The starting design is a 75-residue minibinder that lies against a mostly helical surface of its target, a CBS domain-containing protein from Alphaproteobacteria. All structures and outcomes here are computational predictions and have not been tested experimentally.

Target sequence: MFVSDLTQETRARFRTLDERRSVRDAAGAFADAQLGLLIVCTDTGEASGVVSKSDLVRHLARSGSTEAPLAEVMSRAVVFASAASDLRQTWQLMVQRRLQNLPLLGASGRPIGTLDIRDALEAILSNEERQESELINYIAGNGYR

Starting design: EKITLEDFLEEVKEVLKKNPDNHDSKELIKLARRFIKEYFDEDDSAETIEALAFALDIVEDRIKEQIEEAEKKRA

In silico complex, binder last:
């Protein structure tokens, strides 16, 4: 399975904001949608960082301004995957790095979606359930009967 | 209603013990799906990620056992 097998799910969680937008704008985006992560972009649309709800809470708890630009609060050392990435390997990366959400990049460095670890696990479970049923039926001799 | 990791592990143990001759991986997958939906919210911790990885490992181990059992019956 590949990350591209989950395109509907990864697009549904996909939201970007320009890095010049404010902490207030990011809070509004989280309030309006069920997002685990915001992808922050340059003015040309290339991904420059990510922001989580925890990042915003931490910023405000340290008396940070709601008008601060996202470029000042975003995480720049970001792990990304692509549509061509193997889903199981991507799952293992997310577990190892303790990432609930993983931004996806296209060939141009532009974001194309966000993978949620729950959606990845659901897809893995569904695939394994199907493969088990097919293999057991084949072993039992049902595959040509 | 959220369920804890401990609750999930106890339910897995009950599924495995109640039906030692009929360890249907579909029942474990169904339980894992319920855990994903009922345990998670958007602010889940690293503990939640580890619980998910463990749930997958349990399911995969059971699937492997059922394939091996099916191979034994064919021989």
């Amino acid at each position: 399975m590949f990350v591209s097998d989950l395109t509907q799910e990864t697009r549904a969680r996909f939201r970007t904001l320009d890095e010049r937008r404010s902490v207030r704008d990011a809070a509004g985006a989280f309030a309006d949608a069920q997002l685990g992560l915001l992808i922050v972009c340059t003015d040309t649309g290339e991904a420059s960082g990510v922001v989580s709800k925890s990042d915003l809470v931490r910023h405000l708890a340290r008396s940070g301004s709601t008008e601060a630009p996202l470029a000042e609060v975003m995480s720049r050392a970001v792990v990304f995957a692509s549509a061509a990435s193997d889903l199981r390997q991507t799952w293992q990366l997310m577990v190892q790095r303790r990432l609930q959400n993983l931004p996806l990049l296209g060939a141009s460095g532009r974001p194309i979606g966000t993978l949620d670890i729950r959606d990845a696990l659901e897809a893995i479970l569904s695939n394994e359930e199907r493969q088990e049923s097919e293999l057991i039926n084949y072993i039992a001799g049902n595959g040509y009967r | 209603e959220k369920i804890t990791l401990e609750d999930f592990l106890e339910e897995v143990k009950e599924v495995l013990k109640k039906n030692p001759d009929n360890h249907d991986s579909k029942e474990l997958i169904k339980l894992a799906r319920r855990f994903i939906k009922e345990y998670f919210d958007e602010d889940d911790s690293a503990e939640t990620i580890e619980a998910l990885a463990f749930a997958l490992d349990i399911v995969e181990d059971r699937i492997k056992e059922q394939i091996e059992e099916a191979e034994k019956k064919r021989a």

Binder helices 2 and 3 form the interface. Along helix 3, I49, L52, A53 and L56 cover a hydrophobic patch that includes the target's W91, V95, I117, L121 and I124. Around it, the binder's R33 forms salt bridges with target E122 and E129, E50 with target R98, and E60 with target R88. The far end of helix 3 reaches target L135 and I139.

## Mutant 1: K26S

The predicted effect of K26S is that binding gets weaker. Binder K26, on helix 2, only grazes target E129 and S133, and the serine mutant has no reliable modeled placement. Losing a positive charge near an acidic surface may matter, but such slight contacts do not explain the result. The starting design remains the current lead.

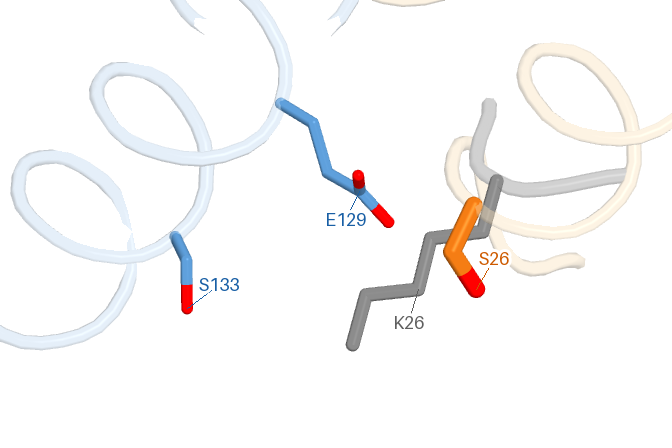
K26S beside target E129 and S133, with the old side chain gray, the new one orange and target residues blue. In every panel, a dashed line is a polar contact in that particular model; a bond that most other predictions lack is treated as absent in the text.

## Mutant 2: K37R

If K37R is made, binding is expected to be comparable. Neither lysine nor arginine at this helix 2 position makes lasting contact with the target, and the charge stays the same. The change is not kept.

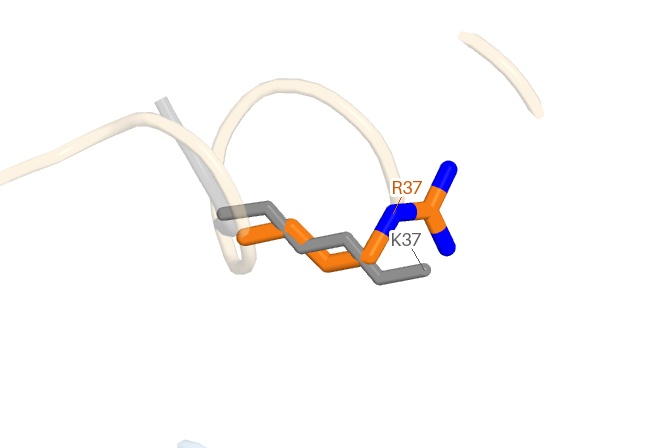
K37R, with no target residue near enough to be drawn.

## Mutant 3: I29V, L56R, E60V, I67M

Together, I29V, L56R, E60V and I67M yield a binder predicted to grip the target far less firmly than the current lead. No dependable binding arrangement emerges. L56R puts a charge where leucine meets target W91, L121 and I124, and E60V removes the salt bridge to target R88. The other changes alter side chains resting on target E129 and L135. Any could contribute, and all are dropped.

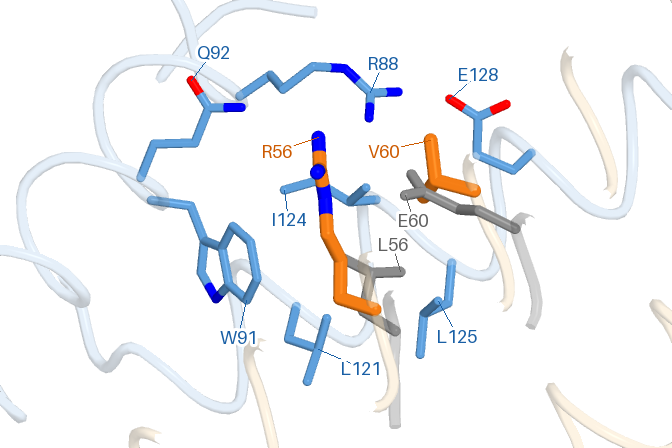
L56R and E60V near target R88, W91, L121, I124 and E128.

## Mutant 4: A32V

The predicted effect of A32V is that binding gets stronger. Alanine at this helix 2 position hardly reaches target L125, whereas valine packs against both L121 and L125. The added methyl groups probably fill space beside these leucines, outweighing a lost hydrogen bond from binder R74 to the backbone of target I139. This mutant becomes the current lead.

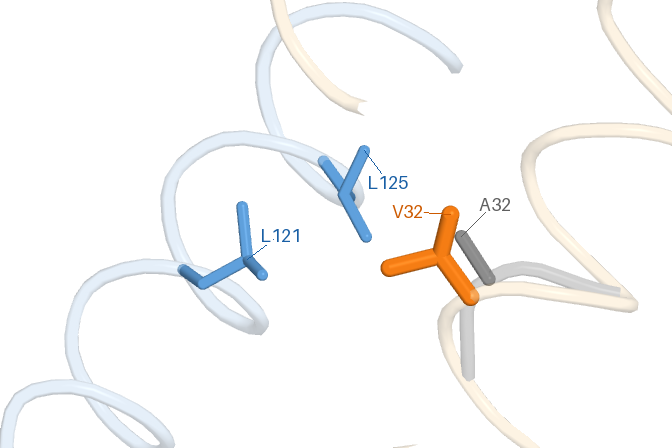
A32V next to target L121 and L125.

## Mutant 5: E50F, A53H, L56V, R74Q

If E50F, A53H, L56V and R74Q are made, binding is expected to be much poorer. The model finds no convincing fit. E50F removes the charge paired with target R98, A53H puts a polar ring where a methyl group meets target V95, and L56V shortens a side chain on the hydrophobic patch. R74Q alters the residue lying against target I139. Their effects cannot be separated, and none is kept.

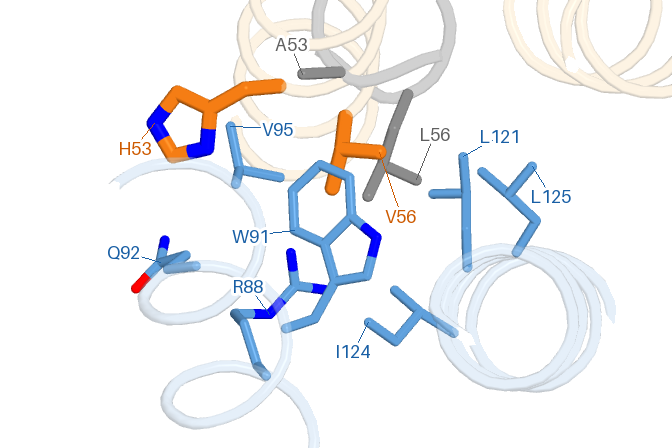
L56V and A53H near target W91, V95, L121 and I124.

## Mutant 6: K26H, R33H, E50D, L52W

K26H, R33H, E50D and L52W give a binder expected to hold the target less firmly than the current lead. H26 gains a hydrogen bond to target E129, D50 keeps the salt bridge to target R98, and W52 touches target R118 as well as L121. However, the shorter, mostly neutral H33 merely rests on target S126, losing arginine's hydrogen bond there and its salt bridges to E122 and E129. That is a plausible cause, though it is not isolated. The current lead stays.

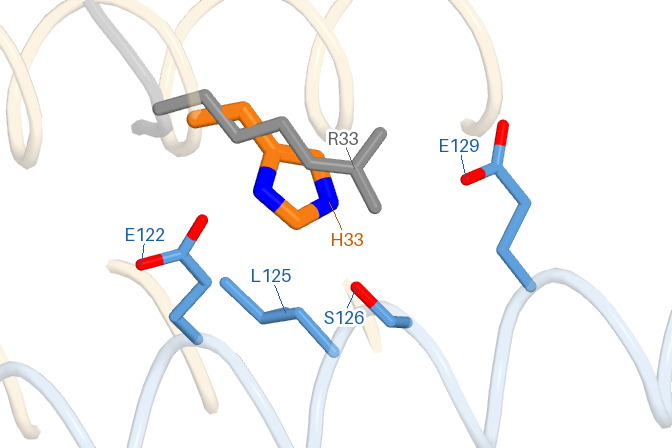
R33H among target E122, L125, S126 and E129.

## Mutant 7: K26Q, L56R

The predicted effect of K26Q with L56R is that binding gets weaker. Q26 only brushes target E129. R56 still lies on target W91, L121 and I124 and gains a salt bridge to E128, but it brings positive charge close to target R88. Binder E60 also loses its salt bridge to R88. Arginine may disturb this charge network, although losing K26 could contribute too. Both changes are dropped.

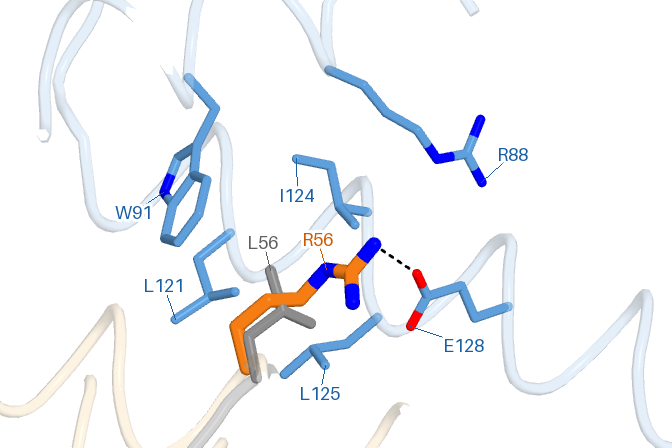
L56R with target R88, W91, L121, I124 and E128.

## Mutant 8: S45K, A46D, V59I, I63V

If S45K, A46D, V59I and I63V are made, binding is expected to be better. All lie on helix 3. Where serine only skimmed target Q100, K45 hydrogen-bonds to the backbone of target R98. D46 keeps alanine's contact with R98 and adds a complementary charge nearby. I59 packs on target E128 rather than L125, while the smaller V63 eases away from E128 and E132.

Elsewhere, binder D57 gains a salt bridge to target R88 and A70 meets target L135, while E71 and R74 lose their packing on target I139. A better fit around R98 may help, but no single change can be credited. This mutant becomes the current lead.

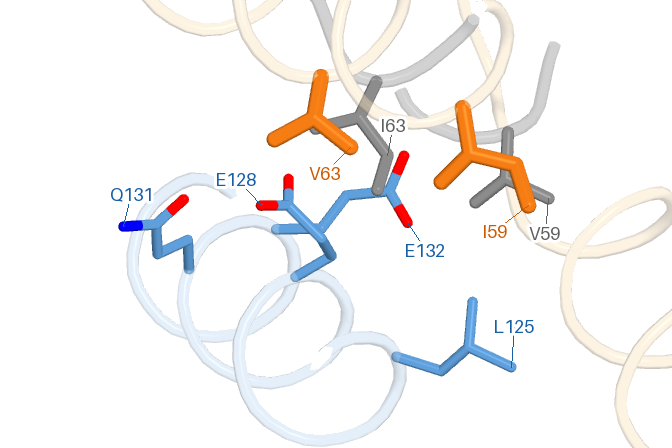
I63V and V59I beside target L125, E128, Q131 and E132.

## Mutant 9: I29R, K45N

I29R with K45N yields a binder predicted to grip much less firmly than the current lead. R29 gains a salt bridge to target E132 but gives up isoleucine's packing on target L125. N45 hydrogen-bonds to target Q100 instead of the R98 backbone. The new polar contacts apparently do not replace what is lost, and neither change is kept.

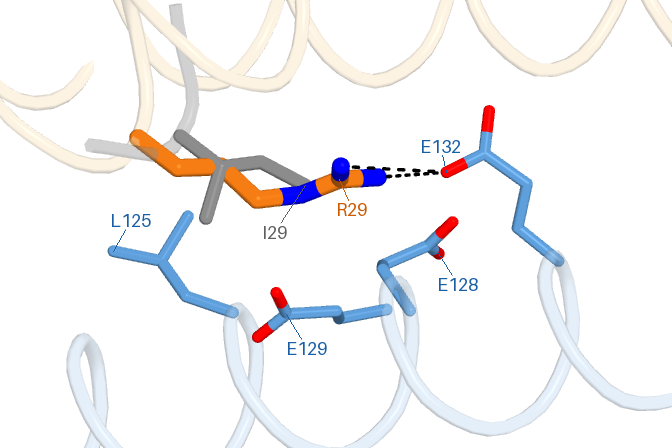
I29R near target L125, E128, E129 and E132.

## Mutant 10: I49A

The predicted effect of I49A is that binding gets far weaker. Binder I49, early in helix 3, packs against target V95, R98 and I117, while alanine scarcely reaches V95 and I117. Binder E50 also loses its salt bridge to R98, and I29 its contact with target L125. The bulky isoleucine therefore seems both to fill a hydrophobic site and to seat the surrounding interface. I49 stays.

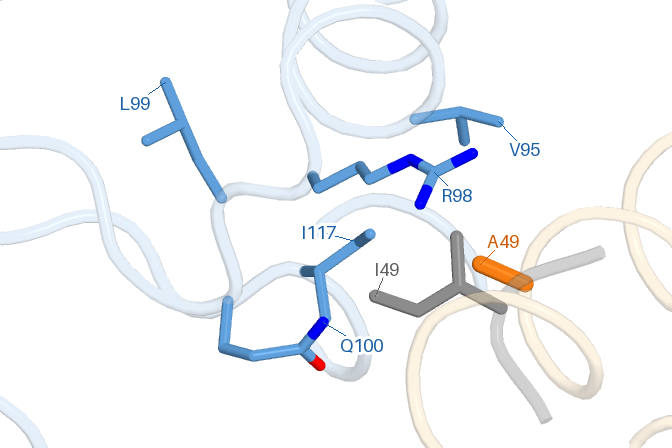
I49A with target V95, R98, L99, Q100 and I117.

## Mutant 11: L52R

If L52R is made, binding is expected to be much poorer. Binder L52 sits against target L121, and with arginine there the complex cannot be modeled with confidence. A charged group is probably costly to bury on this hydrophobic surface, particularly near target R118. The change is dropped.

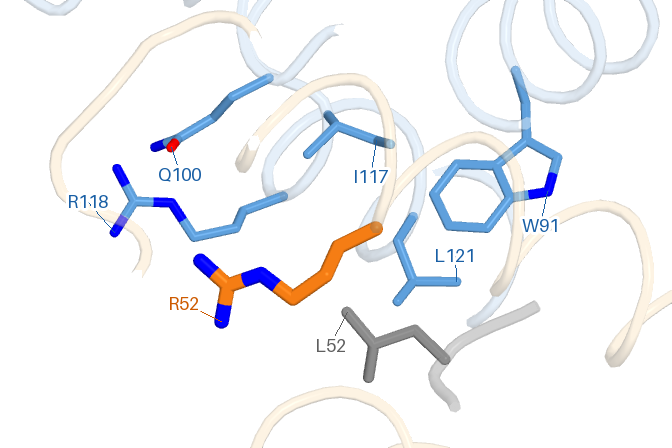
L52R laid onto the earlier design's pose, near target W91, I117, R118 and L121.

## Mutant 12: E42A, E50R

E42A and E50R produce a binder expected to grip less firmly than the current lead. Binder E42, in a loop, has only a glancing contact with target Q100 to lose. E50R replaces packing and a salt bridge with like charges facing each other at target R98. That reversal is the likelier cause, though it is not tried alone. Neither change is kept.

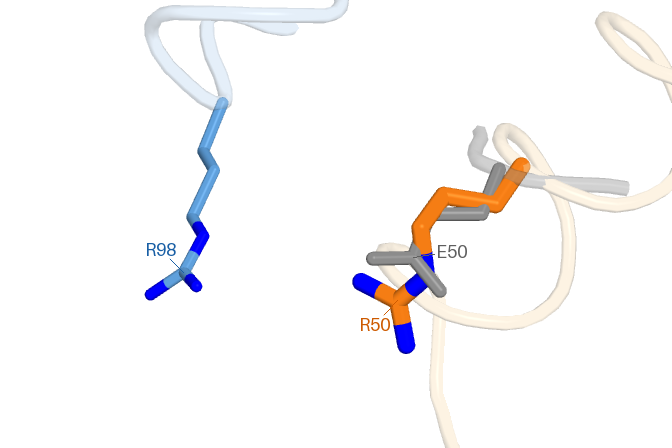
E50R beside target R98.

## Mutant 13: A70V

The predicted effect of A70V is that binding gets neither stronger nor weaker. Near the end of binder helix 3, alanine and valine both rest on target L135 and I139. The extra bulk finds no new partner, which may be why it adds nothing. The current lead keeps A70.

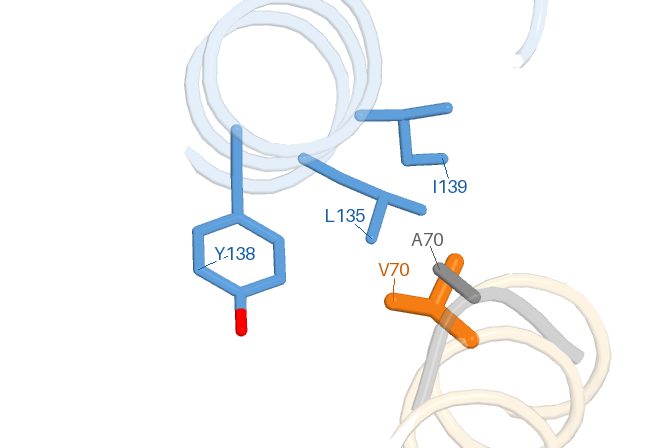
A70V near target L135, Y138 and I139.

## Mutant 14: I29D, F40L

If I29D and F40L are made, binding is expected to be far poorer. The mutant has no trustworthy placement on the target. I29D replaces packing on target L125 and E129 with a negative charge beside an acidic stretch, and F40L removes the loop's aromatic ring from target R118. Either could hurt, and both are dropped.

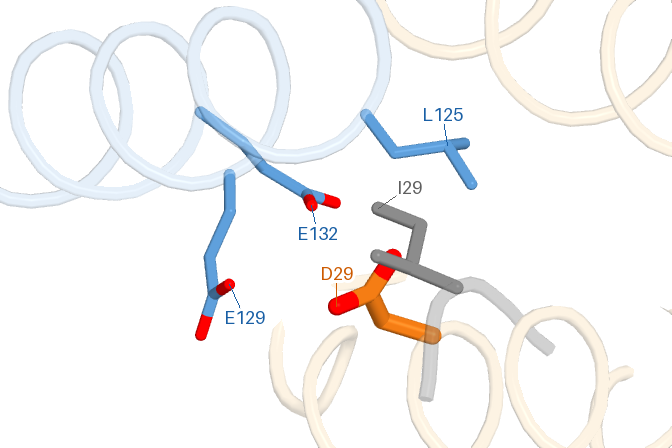
I29D with target L125, E129 and E132.

## Mutant 15: H23R, K26R, I49V, I67S

H23R, K26R, I49V and I67S yield a binder predicted to hold on far less firmly than the current lead. Position 23 stays clear of the target, and S67 just brushes target L135. Residue 26 gains a backbone hydrogen bond to target E132 and packing on I136. V49 keeps target V95 but loses R98 and I117, and binder E50 loses its salt bridge. The resemblance to I49A suggests that shortening I49 contributes. The current lead stays.

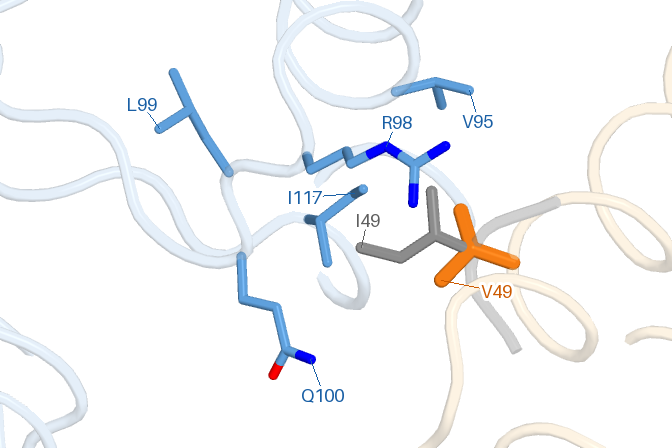
I49V near target V95, R98, L99, Q100 and I117.

## Mutant 16: D57E, I67W

The predicted effect of D57E with I67W is that binding gets stronger. E57 loses aspartate's salt bridge to target R88 and makes no stable contact in its place. Where isoleucine only grazed target Q131 and L135, W67 packs against Q131, E134, L135 and Y138 and hydrogen-bonds to the Q131 backbone. Binder A70 and E71 now meet target Y138, and K26 pairs with target E132. The broad indole ring is the probable source of the gain, although it is not tested alone. Both changes are kept.

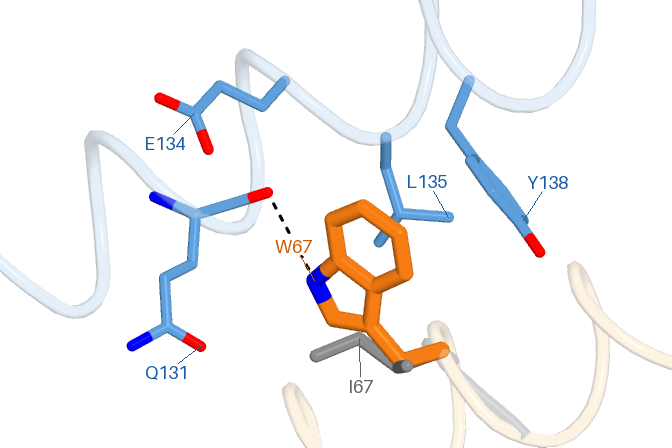
I67W with target Q131, E134, L135 and Y138.

## The final design

Mutant 16 is the best design overall, carrying A32V, S45K, A46D, D57E, V59I, I63V and I67W. Its interface is modeled with confidence, and it is predicted to bind far better than the starting design.

Final sequence: EKITLEDFLEEVKEVLKKNPDNHDSKELIKLVRRFIKEYFDEDDKDETIEALAFALEIIEDRVKEQWEEAEKKRA

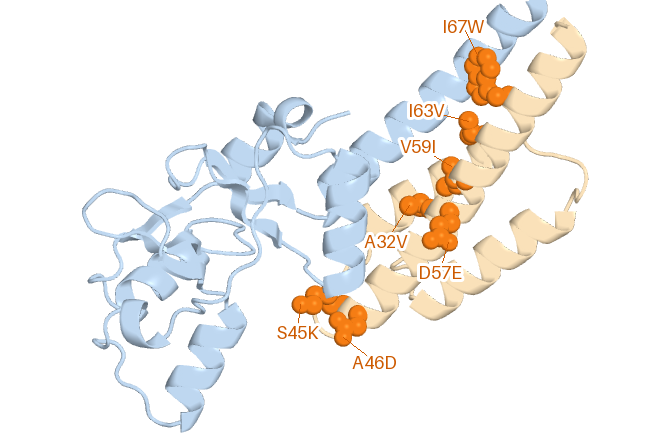
The final complex, with the target pale blue, the binder pale orange and side chains that differ from the start as orange spheres.

## What this target wants

The predictions favor close hydrophobic packing on the target's V95, I117, L121 and L125. The clearest evidence is for isoleucine at binder position 49, leucine at 52 and valine at 32. Combined changes also support keeping I29 and L56, and placing tryptophan at 67 against the target helix from Q131 to Y138.

Around that core, the models favor complementary charges: binder R33 facing target E122 and E129, E50 facing R98, E60 facing R88, and K26 near E132. Binder K45 adds a hydrogen bond to the target's R98 backbone, while the substitutions at binder positions 37 and 70 make little predicted difference.

The predictions argue against shrinking binder I49, putting charges at 29, 52 or 56, and reversing the charge at 50. They also caution against gaining a salt bridge at the expense of hydrophobic packing or an established charge pair.